An arginine on a strand near the end of the target chain offers a binder a charged tip to pair with, a long stem to pack against and a backbone to hydrogen-bond to. It belongs to a 4'-phosphopantetheinyl transferase domain-containing protein from Mesorhizobium, paired here with a 72-residue minibinder. Every structure described, and every gain, loss or tie, is a computed estimate and has not been measured.

Target sequence: MDIRLSYLQAKCAFRIILSAHLHVPPRDLQITVSRFGKPRLPAHDIEVSQSHSHDWSAVAVSALGLVGIDIERWRPLANCRQLACHIMTDHEARVFEDIPNELSVRNFLELWTRKEAVLKCAGLGLRQDPRGLHTGWYEPAVQFGDLQYYLNALPVCGQLVGHLASHAPQKIIMRSLPSQLNAW

Starting binder: MSNRPFPFEVEPTNVDFDALSKRERDEVLADFLAGLRKIGEEAPDAIVVVLPPETARREFIRYARDQEDADR

That arginine is target R175. The binder's second strand, residues 47 to 52, runs between its strand and the target strand bearing V59 and V61. The binder's first strand pairs with target I172 and M174, while its helices cover target I16, I17 and L177. The starting binder serves as the first lead.

The first variant is V48->L, in the second strand, where valine lies against target H21 and forms a backbone hydrogen bond with V61. It scores above the start and becomes the current lead. Leucine keeps the same partners, while the binder's N-terminal loop gains contacts with target N152, A153 and P169. The local contacts do not explain the gain.

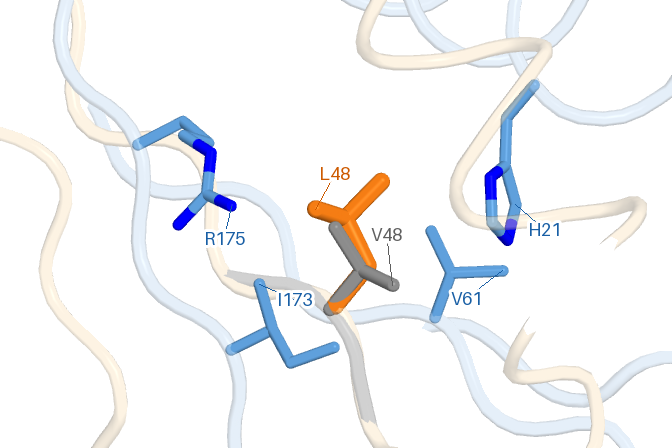
V48->L beside target H21 and V61, with the old side chain gray, the new one orange and target residues blue. Each close-up shows one of several predicted models, with close polar atoms joined by dashes; the description keeps to bonds found in a majority of the models.

L29->V + V50->F alters a first-helix leucine that grazes target L177 and a second-strand valine that rests on target I17. Computed binding goes down. V29 has no stable partner, whereas F50 keeps I17 and also reaches target R175 and S176. The ring may crowd the interface, but the edits cannot be judged separately.

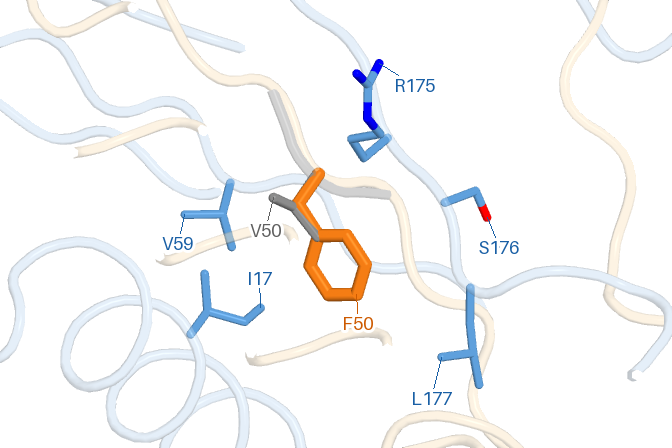
V50->F among target I17, V59, R175 and S176.

L48->I replaces the leucine beside target H21 with its isomer. This variant scores below the current lead, so leucine stays. Isoleucine adds target I173, but binder I39 loses its contact with H21. Both valine and isoleucine branch next to the backbone, which suggests that this position prefers a branch farther out.

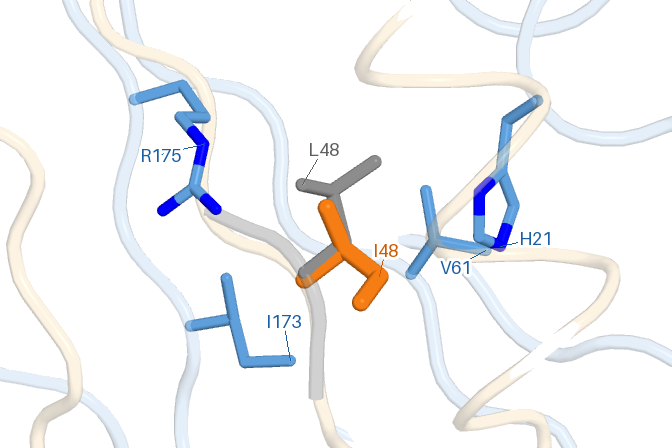
L48->I with target H21, V61 and I173.

In the N-terminal loop, N3->K replaces an asparagine that touches target A153 and pairs with its backbone. Computed binding is essentially unchanged, and the edit is not kept. Lysine finds no lasting contact, but binder F6, P7 and F8 gain packing, so the segment may compensate by resettling.

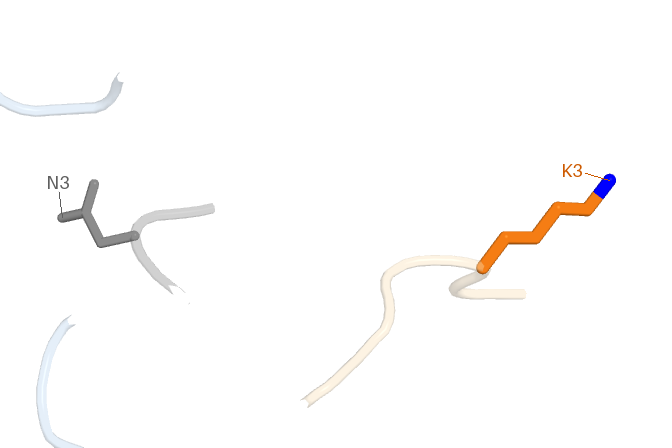
N3->K, with the old binder laid onto the new pose and no target residue close enough to draw.

F17->Q + E54->D changes a loop residue that brushes target P178 and a second-helix glutamate that contacts target M1 and D55. The pair scores level with the current lead and is set aside. Q17 only skims target N182 and A183. D54 still touches D55 but loses M1 and the backbone bond to D55, losses that new contacts from the binder's first helix may offset.

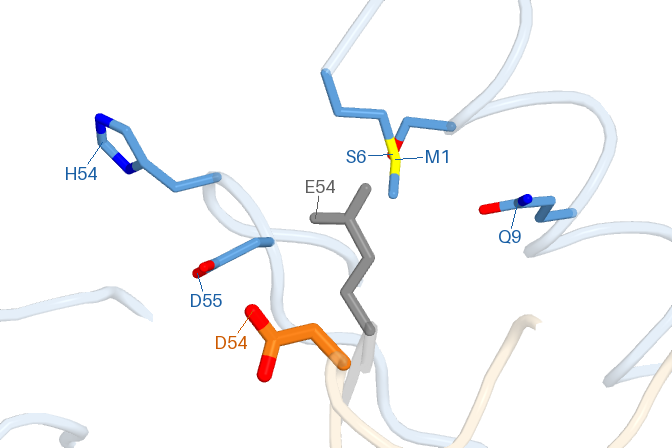
E54->D near target M1, H54 and D55.

F17->Y + V49->L combines the same loop position with a second-strand valine nestled against target I69, L164 and M174. The modelled interface holds steady, and neither edit is carried forward. Y17 remains peripheral. L49 keeps its backbone bonds and trades target L164 for L154 and I172, so this nonpolar pocket appears to accept a slightly larger aliphatic group.

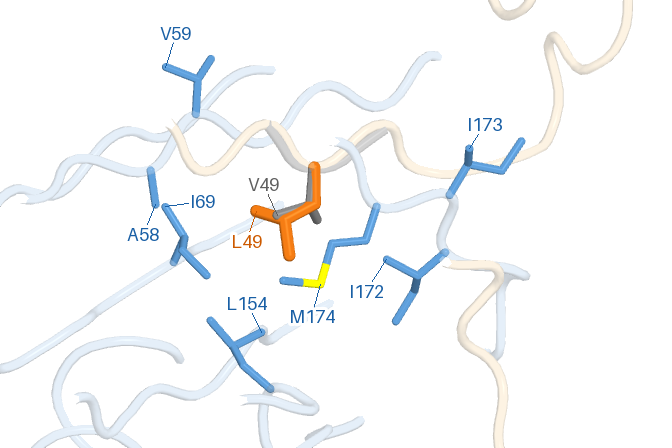
V49->L among target I69, L154, I172 and M174.

R37->L removes a first-helix arginine that lies against target H23 and hydrogen-bonds to it. The result is a tie, leaving the current lead in place. Leucine retains the packing without the bond, suggesting that the bond contributes little.

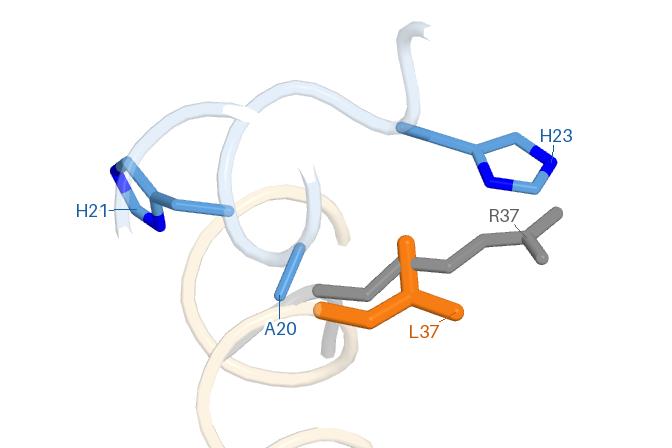
R37->L beside target A20, H21 and H23.

R37->H + I47->D changes that same neighbor of target H23 and a second-strand isoleucine seated on target V67, L164, Q170 and I172. Computed binding goes down sharply, and no reliable bound arrangement emerges. Burying a carboxylate among largely nonpolar groups is the likelier cause, since position 37 tolerates leucine, although neither edit is tested alone.

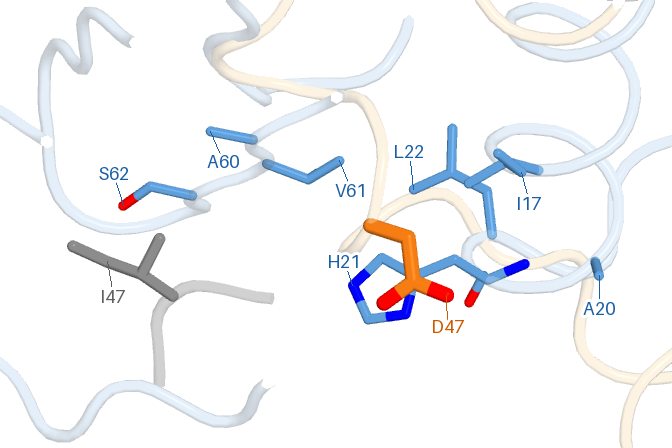
I47->D, laid onto the earlier design's pose, with target H21, A60, V61 and S62.

E54->F puts an aromatic ring in place of the glutamate touching target M1 and D55. It scores about the same as the current lead and is not adopted. Phenylalanine preserves the backbone bond to D55 and exchanges M1 for target S6 and Q9. Together with the earlier aspartate, this implies a position fairly indifferent to its side chain.

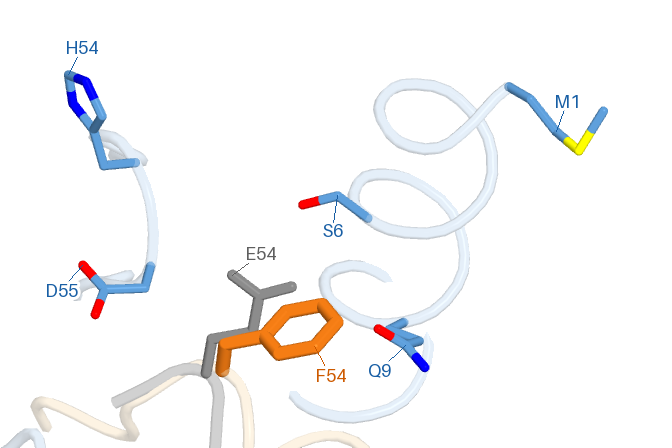
E54->F with target M1, S6, Q9 and D55.

E9->W + D45->L replaces two acidic residues. In the first strand, E9 forms a salt bridge with target K171 and backbone bonds with I172 and M174; in a loop, D45 touches target L64 and bonds to Q170. The modelled interface deteriorates greatly, and the binder shifts position. W9 lies on target I173 and R175, without the salt bridge or the I172 bond, while L45 moves to K171 and I173. Disturbed strand pairing is a plausible cause, though either edit could be responsible.

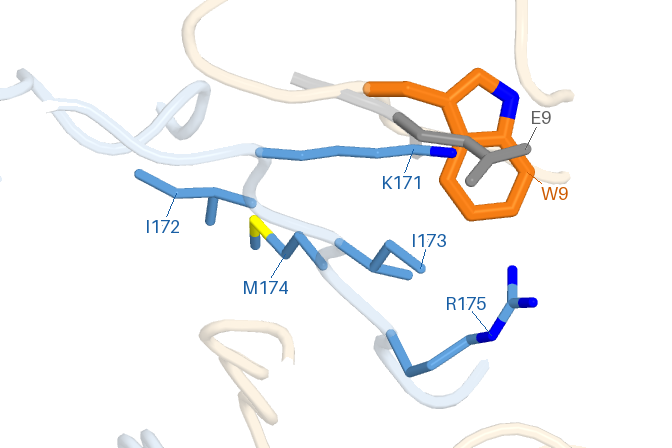
E9->W along the target segment from K171 to R175.

P53->D edits the loop just after the second strand, where proline contacts target W56 and L177. Computed binding goes up by a large margin, making this the current lead. Aspartate packs against target W56 and P178 and forms a backbone hydrogen bond with L177, while binder L51 gains target L160 and S176. Proline has no amide hydrogen to donate, so replacing it probably lets the strand pairing extend. The benefit may owe more to the backbone than to the charge.

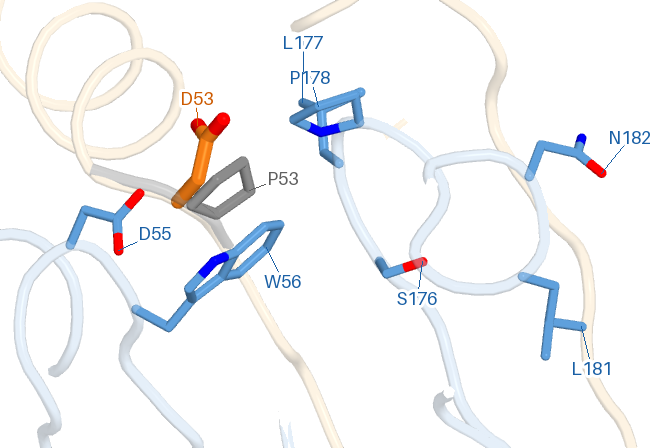
P53->D beside target W56, L177 and P178.

A46->L enlarges a loop alanine that touches target K171 and I173 just before the second strand. The variant scores below the current lead. Leucine contacts target S62, L164 and I172 instead and gains a backbone bond to I173, but binder L33 loses target I16 and A20. Accommodating the extra bulk seems to disturb the first helix.

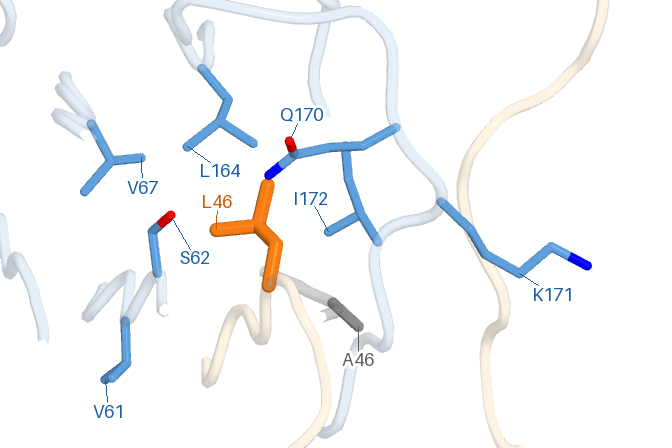
A46->L among target S62, L164, K171 and I172.

L51->E substitutes a second-strand leucine surrounded by target W56, A58, I71, L160, M174 and S176. It scores far below the current lead, and the binder cannot be placed with confidence. This mostly hydrophobic pocket would probably strip water from the carboxylate without supplying a countercharge.

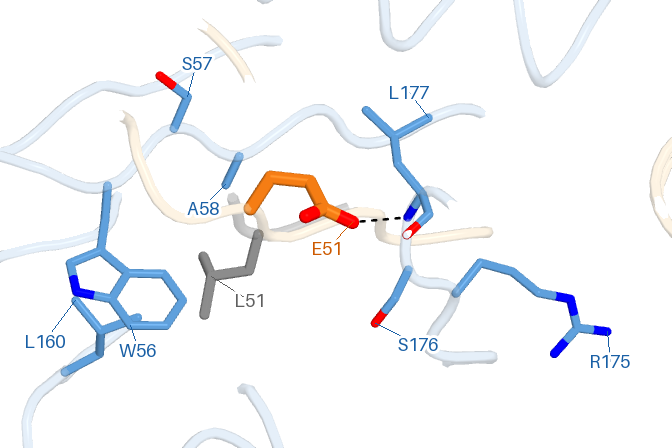
L51->E with target W56, A58, L160 and S176.

L29->F enlarges the first-helix leucine at the edge of target L177. The modelled interface deteriorates. The ring does settle on L177, but binder L51 loses its backbone bond to that residue, and binder E9 loses one to target R175. Closer side-chain packing apparently comes at the expense of strand alignment.

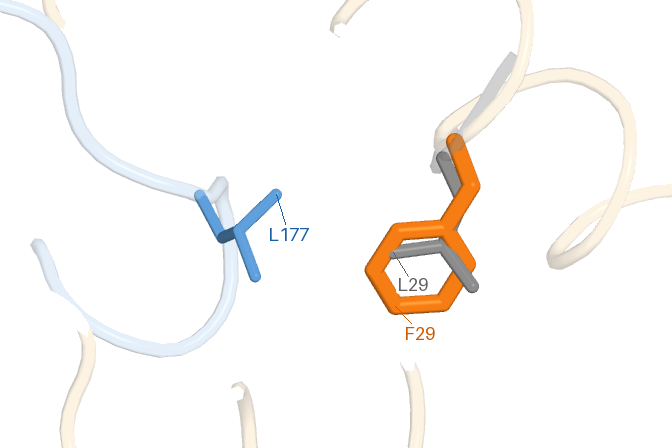
L29->F next to target L177.

P12->T + F60->M changes a first-strand proline that scarcely reaches target S179 and N182, and a second-helix phenylalanine lying on target I16, I17 and L177. The modelled interface improves, and both edits enter the current lead. T12 packs against target S176, P178 and W184 and hydrogen-bonds to W184; M60 keeps I16 and I17 but releases L177. Threonine suits a strand better than proline does, which may help, but the contribution of each edit is unresolved.

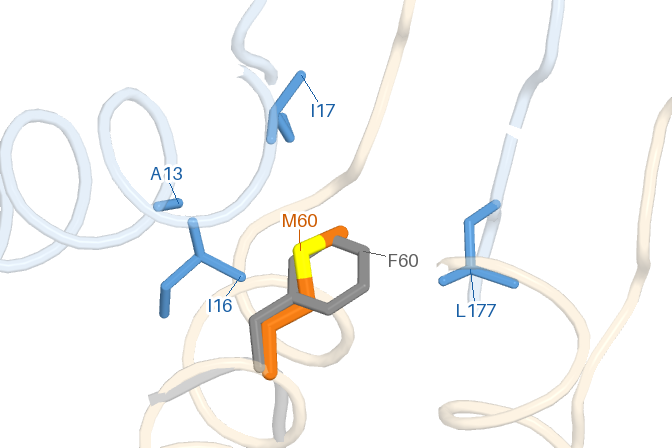
F60->M with target A13, I16, I17 and L177.

V49->D returns to the second-strand valine that contacts target I69, L164 and M174. Computed binding goes down steeply, with no dependable model of the complex. Since leucine is tolerated here, the likely problem is a charge in a nonpolar pocket.

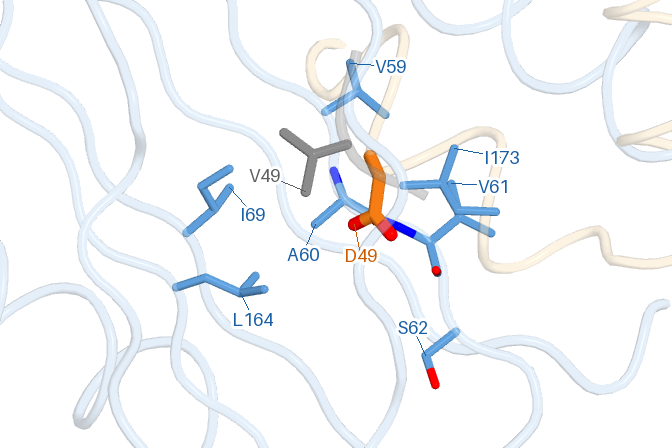
V49->D, laid onto the earlier design's pose, near target V59, I69 and L164.

V15->A trims a loop residue whose backbone bonds to target P178 and Q180. Computed binding hardly moves, and valine is retained. Alanine keeps only the P178 bond. The position acts through its main chain, which may explain why the smaller side chain matters little.

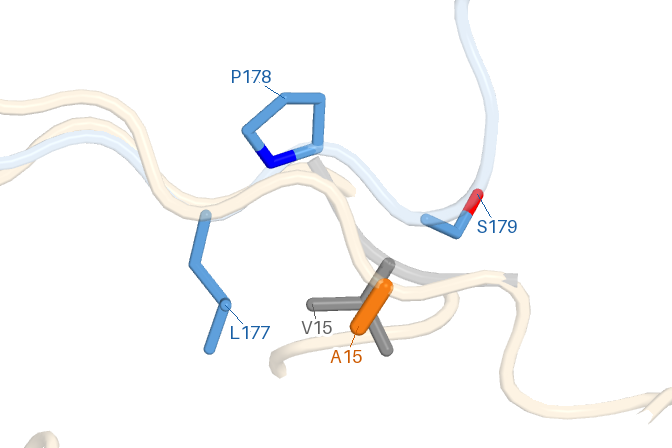
V15->A beside target L177, P178 and S179.

R57->K exchanges a second-helix arginine that packs against target A13 and S57 and hydrogen-bonds to S57 and the backbone of D55. The variant scores on a par with the current lead, which stands. Lysine loses the D55 bond but preserves the other contacts, and these appear sufficient.

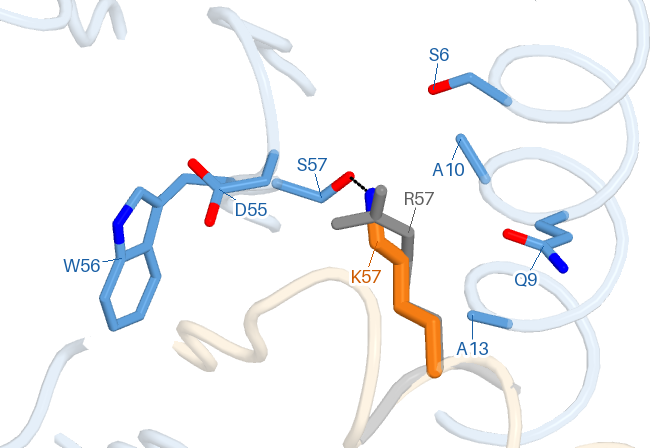
R57->K with target A13, D55 and S57.

The best design overall carries P12->T + V48->L + P53->D + F60->M. It scores far above the start, and its interface is predicted with confidence.

Final binder: MSNRPFPFEVETTNVDFDALSKRERDEVLADFLAGLRKIGEEAPDAILVVLPDETARREMIRYARDQEDADR

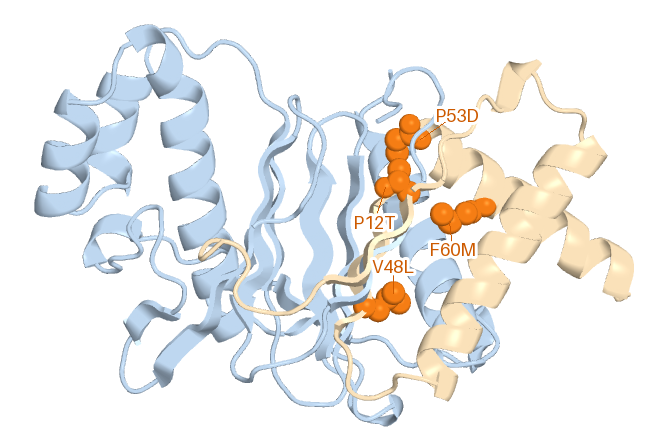
The whole final complex, with the target pale blue, the binder pale orange and side chains that differ from the start as orange spheres.

For this target, the predictions favor a binder strand that pairs with target backbone on both edges and fills the adjoining pockets with aliphatic side chains. Binder I47, V49 and L51 form this core, with leucine preferred at 48 against target H21 and valine retained at 50. At the strand's ends, the models favor a small residue at 46 and one that can donate a backbone hydrogen bond at 53, as aspartate can. Alongside, the best model has binder glutamates 9 and 11 facing target K171 and R175, and nonpolar helix residues covering target I16 and I17. Threonine at 12 and methionine at 60 are favored as a pair, while binder positions 3, 15, 17, 37, 54 and 57 each tolerate some substitution.

The predictions argue most strongly against acidic residues at binder positions 49 and 51, and probably 47, and against replacing E9 and D45 together with hydrophobic groups. They also disfavor added bulk at 29, 46 and possibly 50, where new local contacts come with losses elsewhere in the interface.